Biochemist: The target is the mobilization protein from Pasteurellaceae.

Target sequence: MTNSKIEKLKAQLQAEIEKEEARKQKIAVKFLKVIEEKINSDTNFKNLLSSHLSDLTEKEKQLFNFIFG

Starting antibody Fv: VH: QVQLQESGGGLVQPRGSLKLSCAASGFTFSGYIMNWVRQAPGKGLEWVARINKPSKGSATYYADSVRDRFTISRDDSQSMLYLQMNNLKTEDTGIYYCVRVIQVTGAFYWGQGTTLTVSS VL: DIQLTQSPSSLAVSAGEKVTMNCKSSQNLFNELIQSNLLAWYRQKPGQSPKLLIYWAKLQESGVPDRFTGSGSGTDFTLTISSVQAEDLAVYYCKQGNFPPTFGGGTKLEIK

Predicted starting complex, target first:
């Protein structure tokens, strides 16, 4: 009984944490979609952004190319 | 507002040819990977062809079922996507969708579709 | 190519009921770069083109009602409609985002 109630509360807390993380991800994706369109429509912006990528790790460059490449 | 408007569907005999068009607006067309996806009557969805951005050489890719018969192309100055279909078969019958790919999410955004019927 | 198997192929429920449908992939869809699964769910209402509901297995597209939720990871994925409404009459497709893109066979949802 008491352990069952505690496990239910833990599950509820975990669900709320996951919901908040999903909300943050959706906001980040919405922002990245705006950046995708900006890169595609503004050559000056694209060139400026690209000129600052040399210090990224290889994984970060791969991610950038995956999203925007 | 983003729009994809397909046209050029119709009734064609087997071994005939037809060219589909898709007019795009509301986004920078040359920045996006584009696809054609089809749907046979009462059936599911089948990817047909992909064309990459001009910045990636507009590289083309085809499903095995249409390779060497279909040609995807794009005119970025007119924001148009095309599908030239040759040697048509009855199994090519269906609705053809113009698809914009959003790279950030990998999601497909679909036009209204245009219908191709290949029948004797 | 990656095969997606959807189940059930069809079902009928009353308005207000909870619906669960499944998509199984022949390969793991987790992508290390984005730290998410490359799986999307689309709804196709009669006579309409498909519309995106869920991307990255779990994230709702803008404007999609809260009753639609995606779950799962790796090879097993679920779309849940918590309280079905009449306008949810449609075929639901899963799609994987690796190349070439492939679709499940669809789950037809009917409202009694």
């Amino acid at each position: 009984m008491t352990n069952s109630k505690i496990e239910k509360l833990k599950a509820q807390l975990q669900a709320e944490i996951e919901k908040e993380e999903a909300r943050k991800q959706k906001i980040a994706v919405k922002f990245l979609k705006v950046i995708e369109e900006k890169i595609n429509s503004d050559t000056n912006f694209k060139n400026l952004l690209s000129s600052h990528l040399s210090d990224l790790t290889e994984k970060e460059k791969q991610l950038f190319n995956f999203i925007f490449g | 507002q983003v729009q994809l408007q397909e046209s050029g569907g119709g009734l064609v005999q087997p071994r005939g040819s037809l060219k589909l068009s898709c007019a795009a607006s509301g986004f920078t067309f040359s920045g996006y990977i584009m696809n054609w996806v089809r749907q046979a009557p009462g059936k599911g969805l089948e990817w047909v062809a992909r064309i990459n951005k001009p910045s990636k050489g507009s590289a083309t890719y085809y499903a095995d079922s249409v390779r060497d018969r279909f040609t995807i192309s794009r005119d970025d100055s007119q924001s148009m996507l095309y599908l030239q279909m040759n040697n048509l078969k009855t199994e090519d019958t269906g609705i053809y969708y113009c698809v914009r790919v959003i790279q950030v999410t990998g999601a497909f955004y679909w036009g209204q579709g245009t219908t191709l019927t290949v029948s004797s | 190519d990656i095969q997606l198997t959807q189940s059930p192929s069809s079902l009928a429920v009353s308005a207000g009921e909870k619906v669960t449908m499944n998509c199984k992939s022949s390969q793991n869809l987790f992508n290390e770069l984005i730290q998410s699964n490359l799986l999307a769910w689309y709804r196709q209402k009669p006579g309409q083109s498909p519309k995106l509901l869920i991307y990255w297995a779990k994230l709702q597209e803008s404007g999609v009602p809260d009753r639609f939720t995606g779950s799962g990871s790796g090879t097993d994925f679920t779309l849940t409609i918590s309280s079905v409404q009449a306008e949810d009459l449609a075929v639901y497709y899963c799609k994987q985002g690796n190349f070439p893109p492939t679709f499940g066979g669809g789950t037809k949802l009917e409202i009694k």

Structural biologist: Every structure and binding change here is computed by a model, and none is measured.

Biochemist: I number each chain sequentially, with H: for heavy, L: for light and no prefix for the target. What does H:Gly106→Met + L:Phe30→Leu + L:Lys58→Arg do?

Structural biologist: It is predicted to be helpful and becomes the parent. In CDR-L2, L:Arg58 hydrogen-bonds to Gln25, where lysine had no stable partner. The other two positions make no lasting contact before or after. Arginine's reach may matter, but no mutation is isolated.

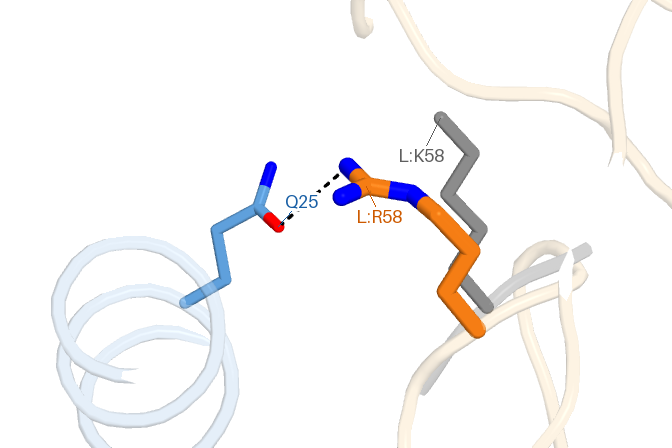
L:Lys58→Arg beside Gln25, with old side chains gray, new ones orange and target residues blue. Only one of the repeated predictions is pictured each time, with dashes for its possible hydrogen bonds; only those that persist from model to model count as bonds in the text.

Biochemist: What about H:Thr28→His + L:Asn31→Asp + L:Ile34→Ser + L:Leu38→Tyr?

Structural biologist: That ranks far lower. In CDR-H1, histidine keeps the backbone hydrogen bond to Glu37 but loses threonine's side-chain bond and its packing against Asn40. In CDR-L1, positions 31 and 34 let go of Phe66. L:Tyr38 settles against that ring, apparently without compensating.

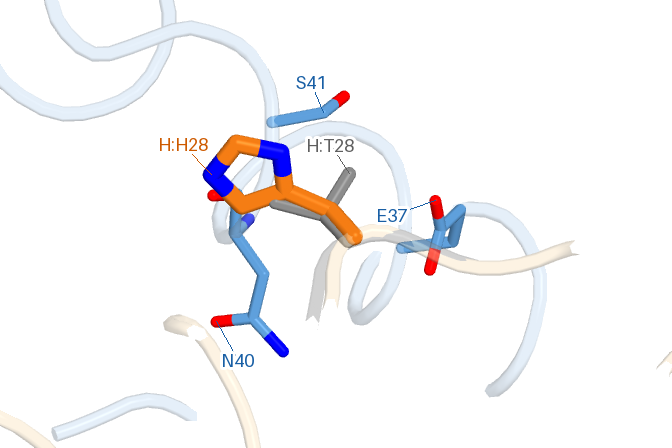
H:Thr28→His with Glu37, Asn40 and Ser41.

Biochemist: And H:Gln103→His + H:Thr105→Asn + L:Asn37→Ser?

Structural biologist: It is expected to hurt badly, and no reliable complex emerges. In the parent's CDR-H3, H:Gln103 bonds to the backbone of Phe66 and Gly69, while H:Thr105 grazes Val29. L:Asn37 has no stable contact. I cannot single out a cause.

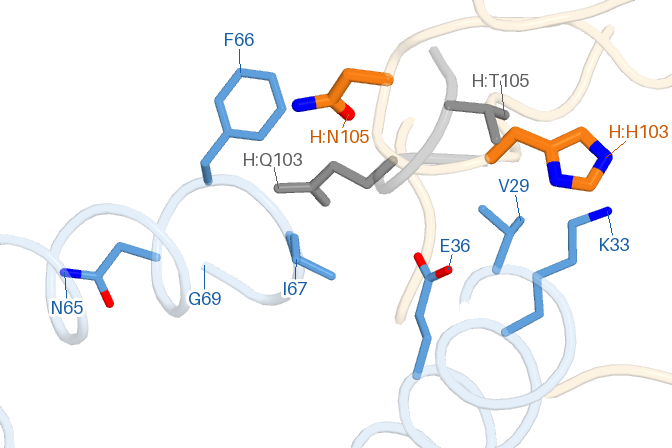
H:Gln103→His + H:Thr105→Asn overlaid on the parent's pose, near Val29, Lys33 and Phe66.

Biochemist: How does H:Gly31→Leu fare?

Structural biologist: It is predicted to weaken binding sharply, leaving the pose uncertain. This CDR-H1 glycine bonds to Asn40 through its backbone, an approach that may leave little room for a side chain.

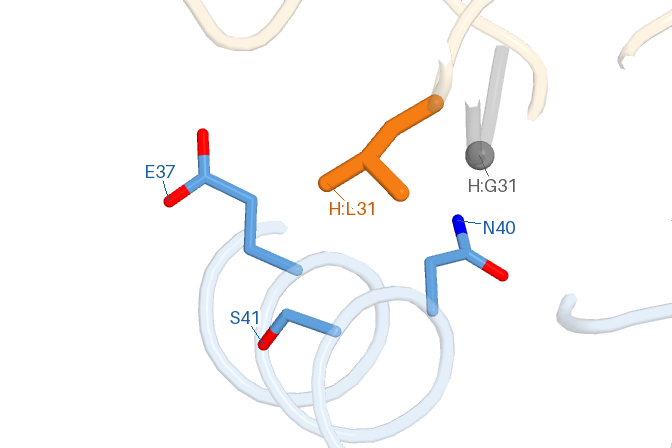
H:Gly31→Leu with Glu37, Asn40 and Ser41.

Biochemist: What comes of H:Gln103→His + L:Ala57→Gly + L:Gln60→Glu + L:Gly97→Ser?

Structural biologist: This ranks higher and is the new parent. H:His103 bonds to the backbone of Phe66 and Ile67, lies against Phe68 and Gly69, and uses its own backbone to bond to Glu36. L:Glu60 turns a glancing contact with Lys26 into a salt bridge. The other two make no stable contact, and CDR-H2 loosens its hold on Gly69. Ring packing and charge pairing could both contribute.

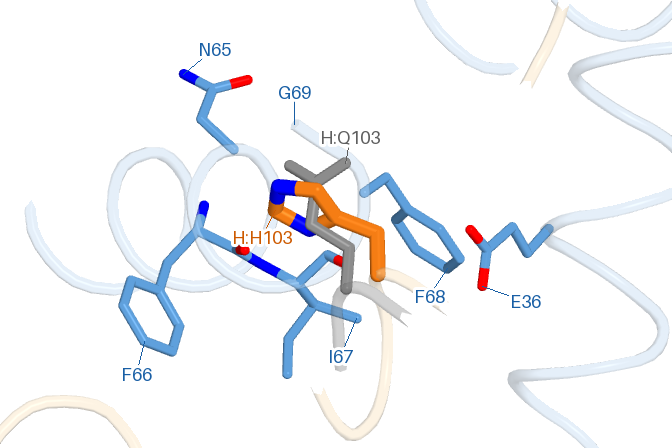
H:Gln103→His with Glu36 and the stretch from Asn65 to Gly69.

Biochemist: Then H:Val104→Gln + L:Arg58→His + L:Leu59→Asp + L:Ser62→Tyr?

Structural biologist: It is predicted to be very harmful, with no dependable pose. H:Val104 normally nestles among Leu32, Lys33, Glu36, Ile67 and Phe68, and L:Leu59 rests on Ala22, Gln25 and Lys26. Polar replacements probably suit those snug sites poorly, though the arginine that bonds to Gln25 goes too.

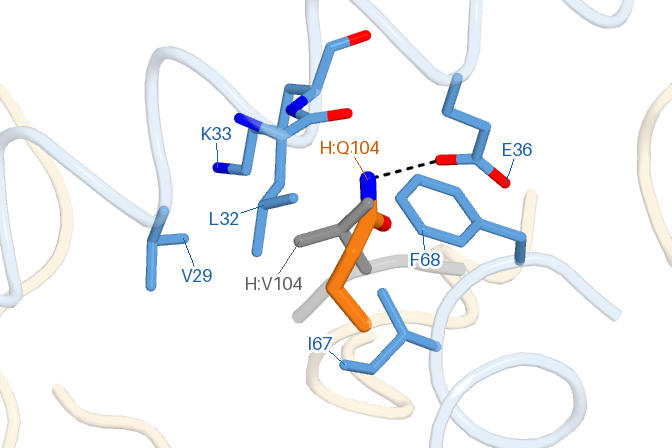
H:Val104→Gln with Leu32, Ile67, Phe68 and their neighbors.

Biochemist: How about H:Thr28→Val + H:Gly31→Met + H:His103→Phe?

Structural biologist: It ranks much lower, and the model cannot place it reliably. Valine lacks the hydroxyl that bonds to Glu37, methionine adds bulk near Asn40, and phenylalanine lacks histidine's hydrogen-bonding nitrogens. Any could be responsible.

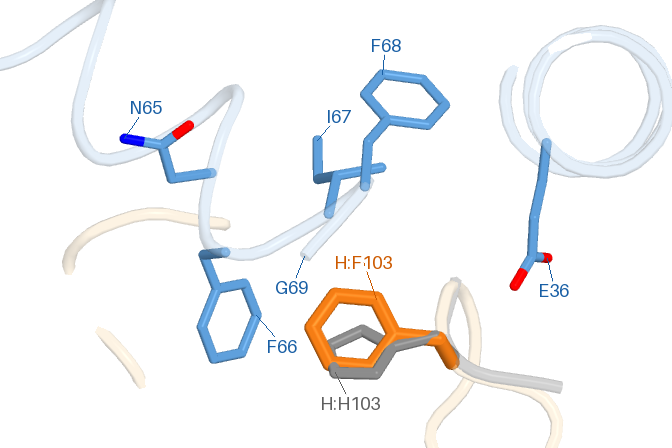
H:His103→Phe with Glu36 and Asn65 through Gly69.

Biochemist: And H:Thr28→Ile + H:Tyr32→Thr + H:Ile102→Lys + L:Leu59→Phe?

Structural biologist: Predicted binding is far weaker, again without a trustworthy pose. Both H:Thr28 and H:Tyr32 bond to Glu37 in the parent, and lysine replaces an isoleucine resting on the positive Lys33. Lost bonds and repulsion are plausible causes, as is crowding from L:Phe59.

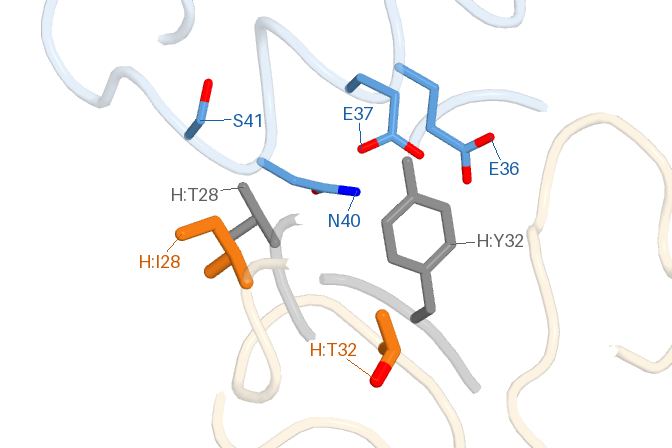
H:Thr28→Ile + H:Tyr32→Thr with Glu36, Glu37, Asn40 and Ser41.

Biochemist: What does L:Tyr55→Phe do?

Structural biologist: It is predicted to be harmless but no gain, so the parent stays. Either ring at this framework position leans on Val29, suggesting the hydroxyl is dispensable.

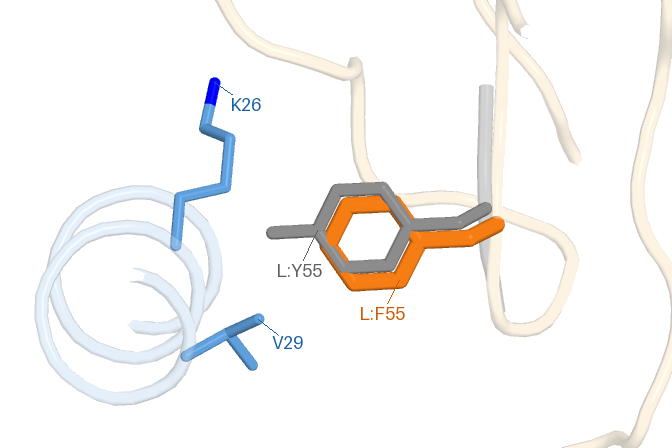
L:Tyr55→Phe with Lys26 and Val29.

Biochemist: And H:Tyr32→Arg + L:Tyr55→Leu + L:Trp56→Phe?

Structural biologist: It ranks about level and is not kept. H:Arg32 forms salt bridges with Glu36 and Glu37, while the smaller light-chain residues largely give up their packing on Val29. Gains and losses may cancel.

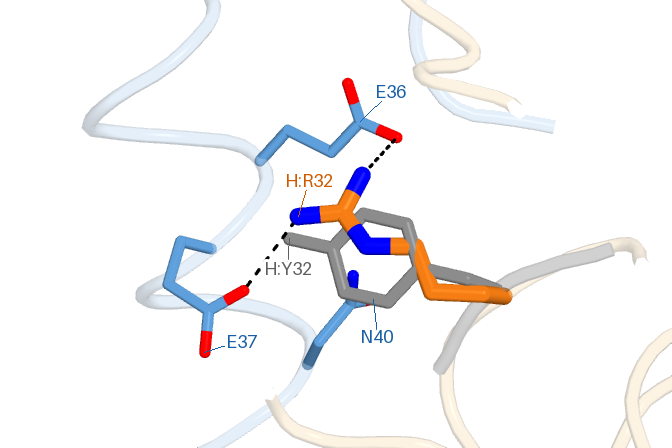
H:Tyr32→Arg with Glu36, Glu37 and Asn40.

Biochemist: What of H:Ile102→Tyr + L:Ile34→Pro + L:Trp56→Phe + L:Arg58→Val?

Structural biologist: That is expected to hurt greatly, and no clear pose results. It alters contacts with Lys33, Phe66, Val29 and Gln25 at once. L:Phe56 was tolerated in the previous round, so I suspect the others or the combination.

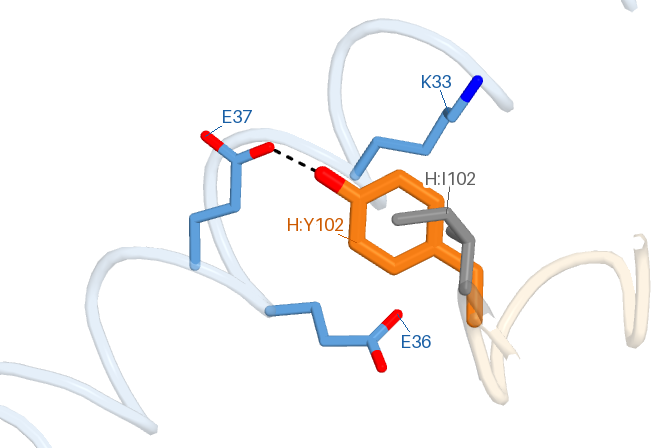
H:Ile102→Tyr with Lys33, Glu36 and Glu37.

Biochemist: How does H:Ile102→Arg do alone?

Structural biologist: It is predicted to weaken binding. Arginine still lies against Lys33 and gains a salt bridge with Glu36, but it brings two positive charges together. That repulsion probably outweighs the bridge.

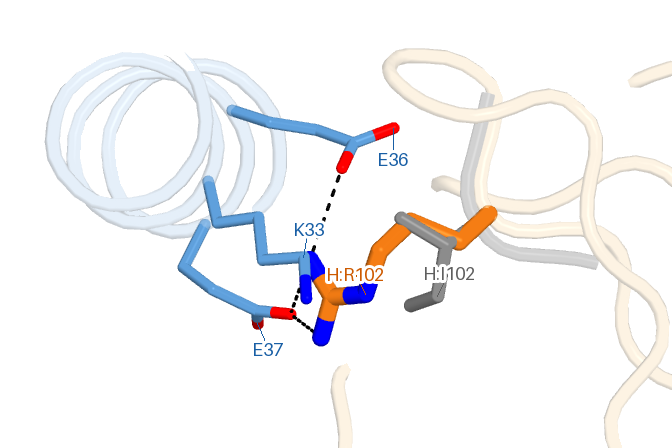
H:Ile102→Arg with Lys33, Glu36 and Glu37.

Biochemist: What about the reversions H:His103→Gln + L:Gly57→Ala + L:Glu60→Gln?

Structural biologist: They rank lower. The Lys26 salt bridge disappears, and neither position 103 nor H:Val104 packs against Phe68 any longer, although CDR-H2 regains Gly69. L:Ser97 remains, so this trio seems to matter to the earlier gain.

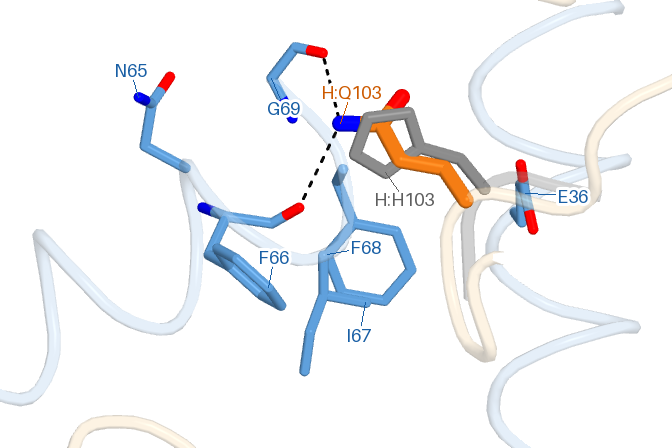
H:His103→Gln with Glu36 and Asn65 through Gly69.

Biochemist: And H:Thr28→Ser + H:Lys53→Arg + H:Lys56→Ala + L:Leu33→Thr?

Structural biologist: The set is predicted to be very harmful. Local contacts explain little: H:Ser28 and H:Arg53 keep their predecessors' bonds, L:Thr33 still meets Phe66, and H:Lys56 only brushed Gly69. However, H:His103 loses its hold on Phe66, Ile67 and Phe68, so the damage may be indirect.

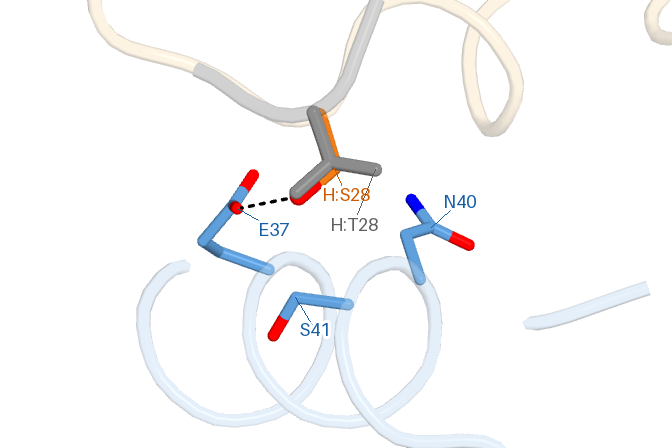
H:Thr28→Ser with Glu37, Asn40 and Ser41.

Biochemist: What happens with H:Phe27→Arg?

Structural biologist: It is expected to hurt. Phenylalanine only skims Glu37, yet without it H:Thr28 loses both bonds to that residue and H:Tyr32 leaves Glu36. The ring probably braces CDR-H1.

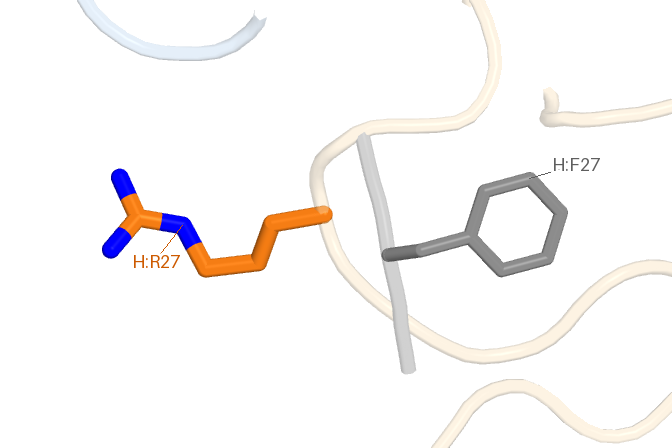
H:Phe27→Arg, with the parent overlaid on the new pose and no target residue close enough to draw.

Biochemist: And H:Gly31→Leu on the current parent?

Structural biologist: Again it ranks far lower. Leucine now rests on Asn40 and Ser41, but the backbone bond to Asn40 goes, along with H:Thr28's bonds to Glu37. The bulk seems to displace the loop.

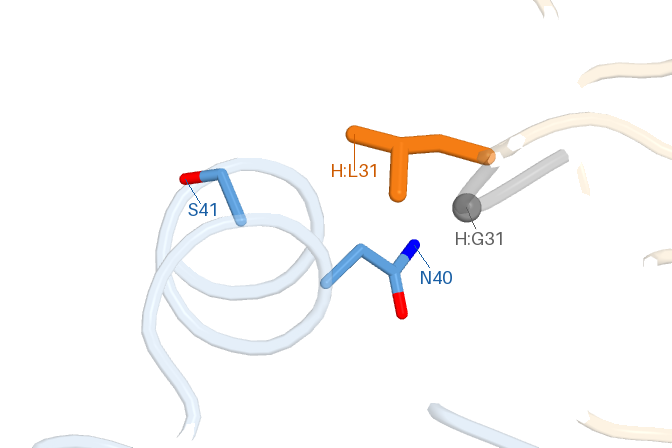
H:Gly31→Leu with Asn40 and Ser41.

Biochemist: What about H:Thr105→Asn alone?

Structural biologist: It is predicted to strengthen binding and is kept. Threonine only grazes Val29 and Lys33, whereas asparagine sits against Val29, perhaps fitting more closely. It also appeared in the much lower-ranked third round, so a group's outcome need not apply to each member.

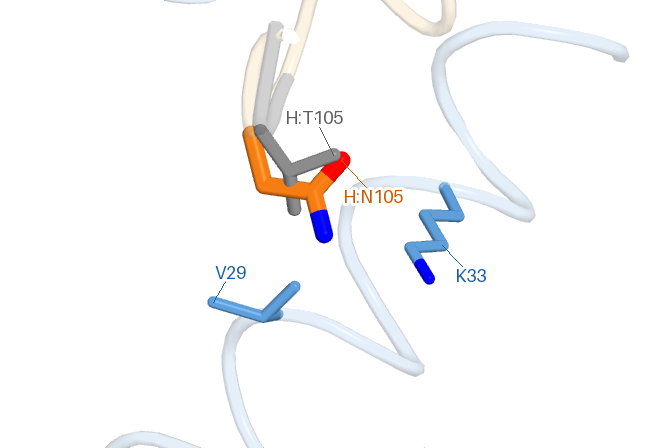
H:Thr105→Asn with Val29 and Lys33.

Biochemist: Which design is best overall?

Structural biologist: That one, which ranks far higher than the start and has a confidently predicted interface. It carries H:Gln103→His + H:Thr105→Asn + H:Gly106→Met + L:Phe30→Leu + L:Ala57→Gly + L:Lys58→Arg + L:Gln60→Glu + L:Gly97→Ser.

Its sequence is: VH: QVQLQESGGGLVQPRGSLKLSCAASGFTFSGYIMNWVRQAPGKGLEWVARINKPSKGSATYYADSVRDRFTISRDDSQSMLYLQMNNLKTEDTGIYYCVRVIHVNMAFYWGQGTTLTVSS VL: DIQLTQSPSSLAVSAGEKVTMNCKSSQNLLNELIQSNLLAWYRQKPGQSPKLLIYWGRLEESGVPDRFTGSGSGTDFTLTISSVQAEDLAVYYCKQSNFPPTFGGGTKLEIK

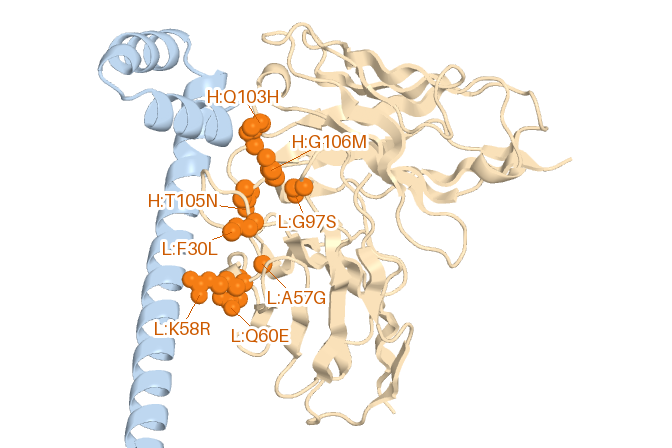
The whole final complex, target pale blue and binder pale orange, with side chains that differ from the start as orange spheres.

Biochemist: So what does this target want from a binder?

Structural biologist: The predictions favor a CDR-H3 with compact, hydrophobic H:Val104 between Leu32 and Ile67, hydrogen-bonding H:His103 along the target's C-terminal backbone, uncharged H:Ile102 on Lys33, and H:Asn105 on Val29. In CDR-H1 they favor the H:Phe27 ring, glycine at H:31, and side chains at H:28 and H:32 that can bond to Glu37.

Phe66 is covered by H:Met106, L:Asn31, L:Leu33 and L:Ile34, and Val29 by rings at L:55 and L:56. L:Leu59 packs on Ala22, Gln25 and Lys26, while L:Arg58 now bonds to Glu18's backbone. The acidic L:Glu60 and L:Glu61 pair with Lys26 and Lys33. The predictions argue against bulk at H:31, positive charge beside Lys33 and, less certainly, polar replacements at H:104 and L:59.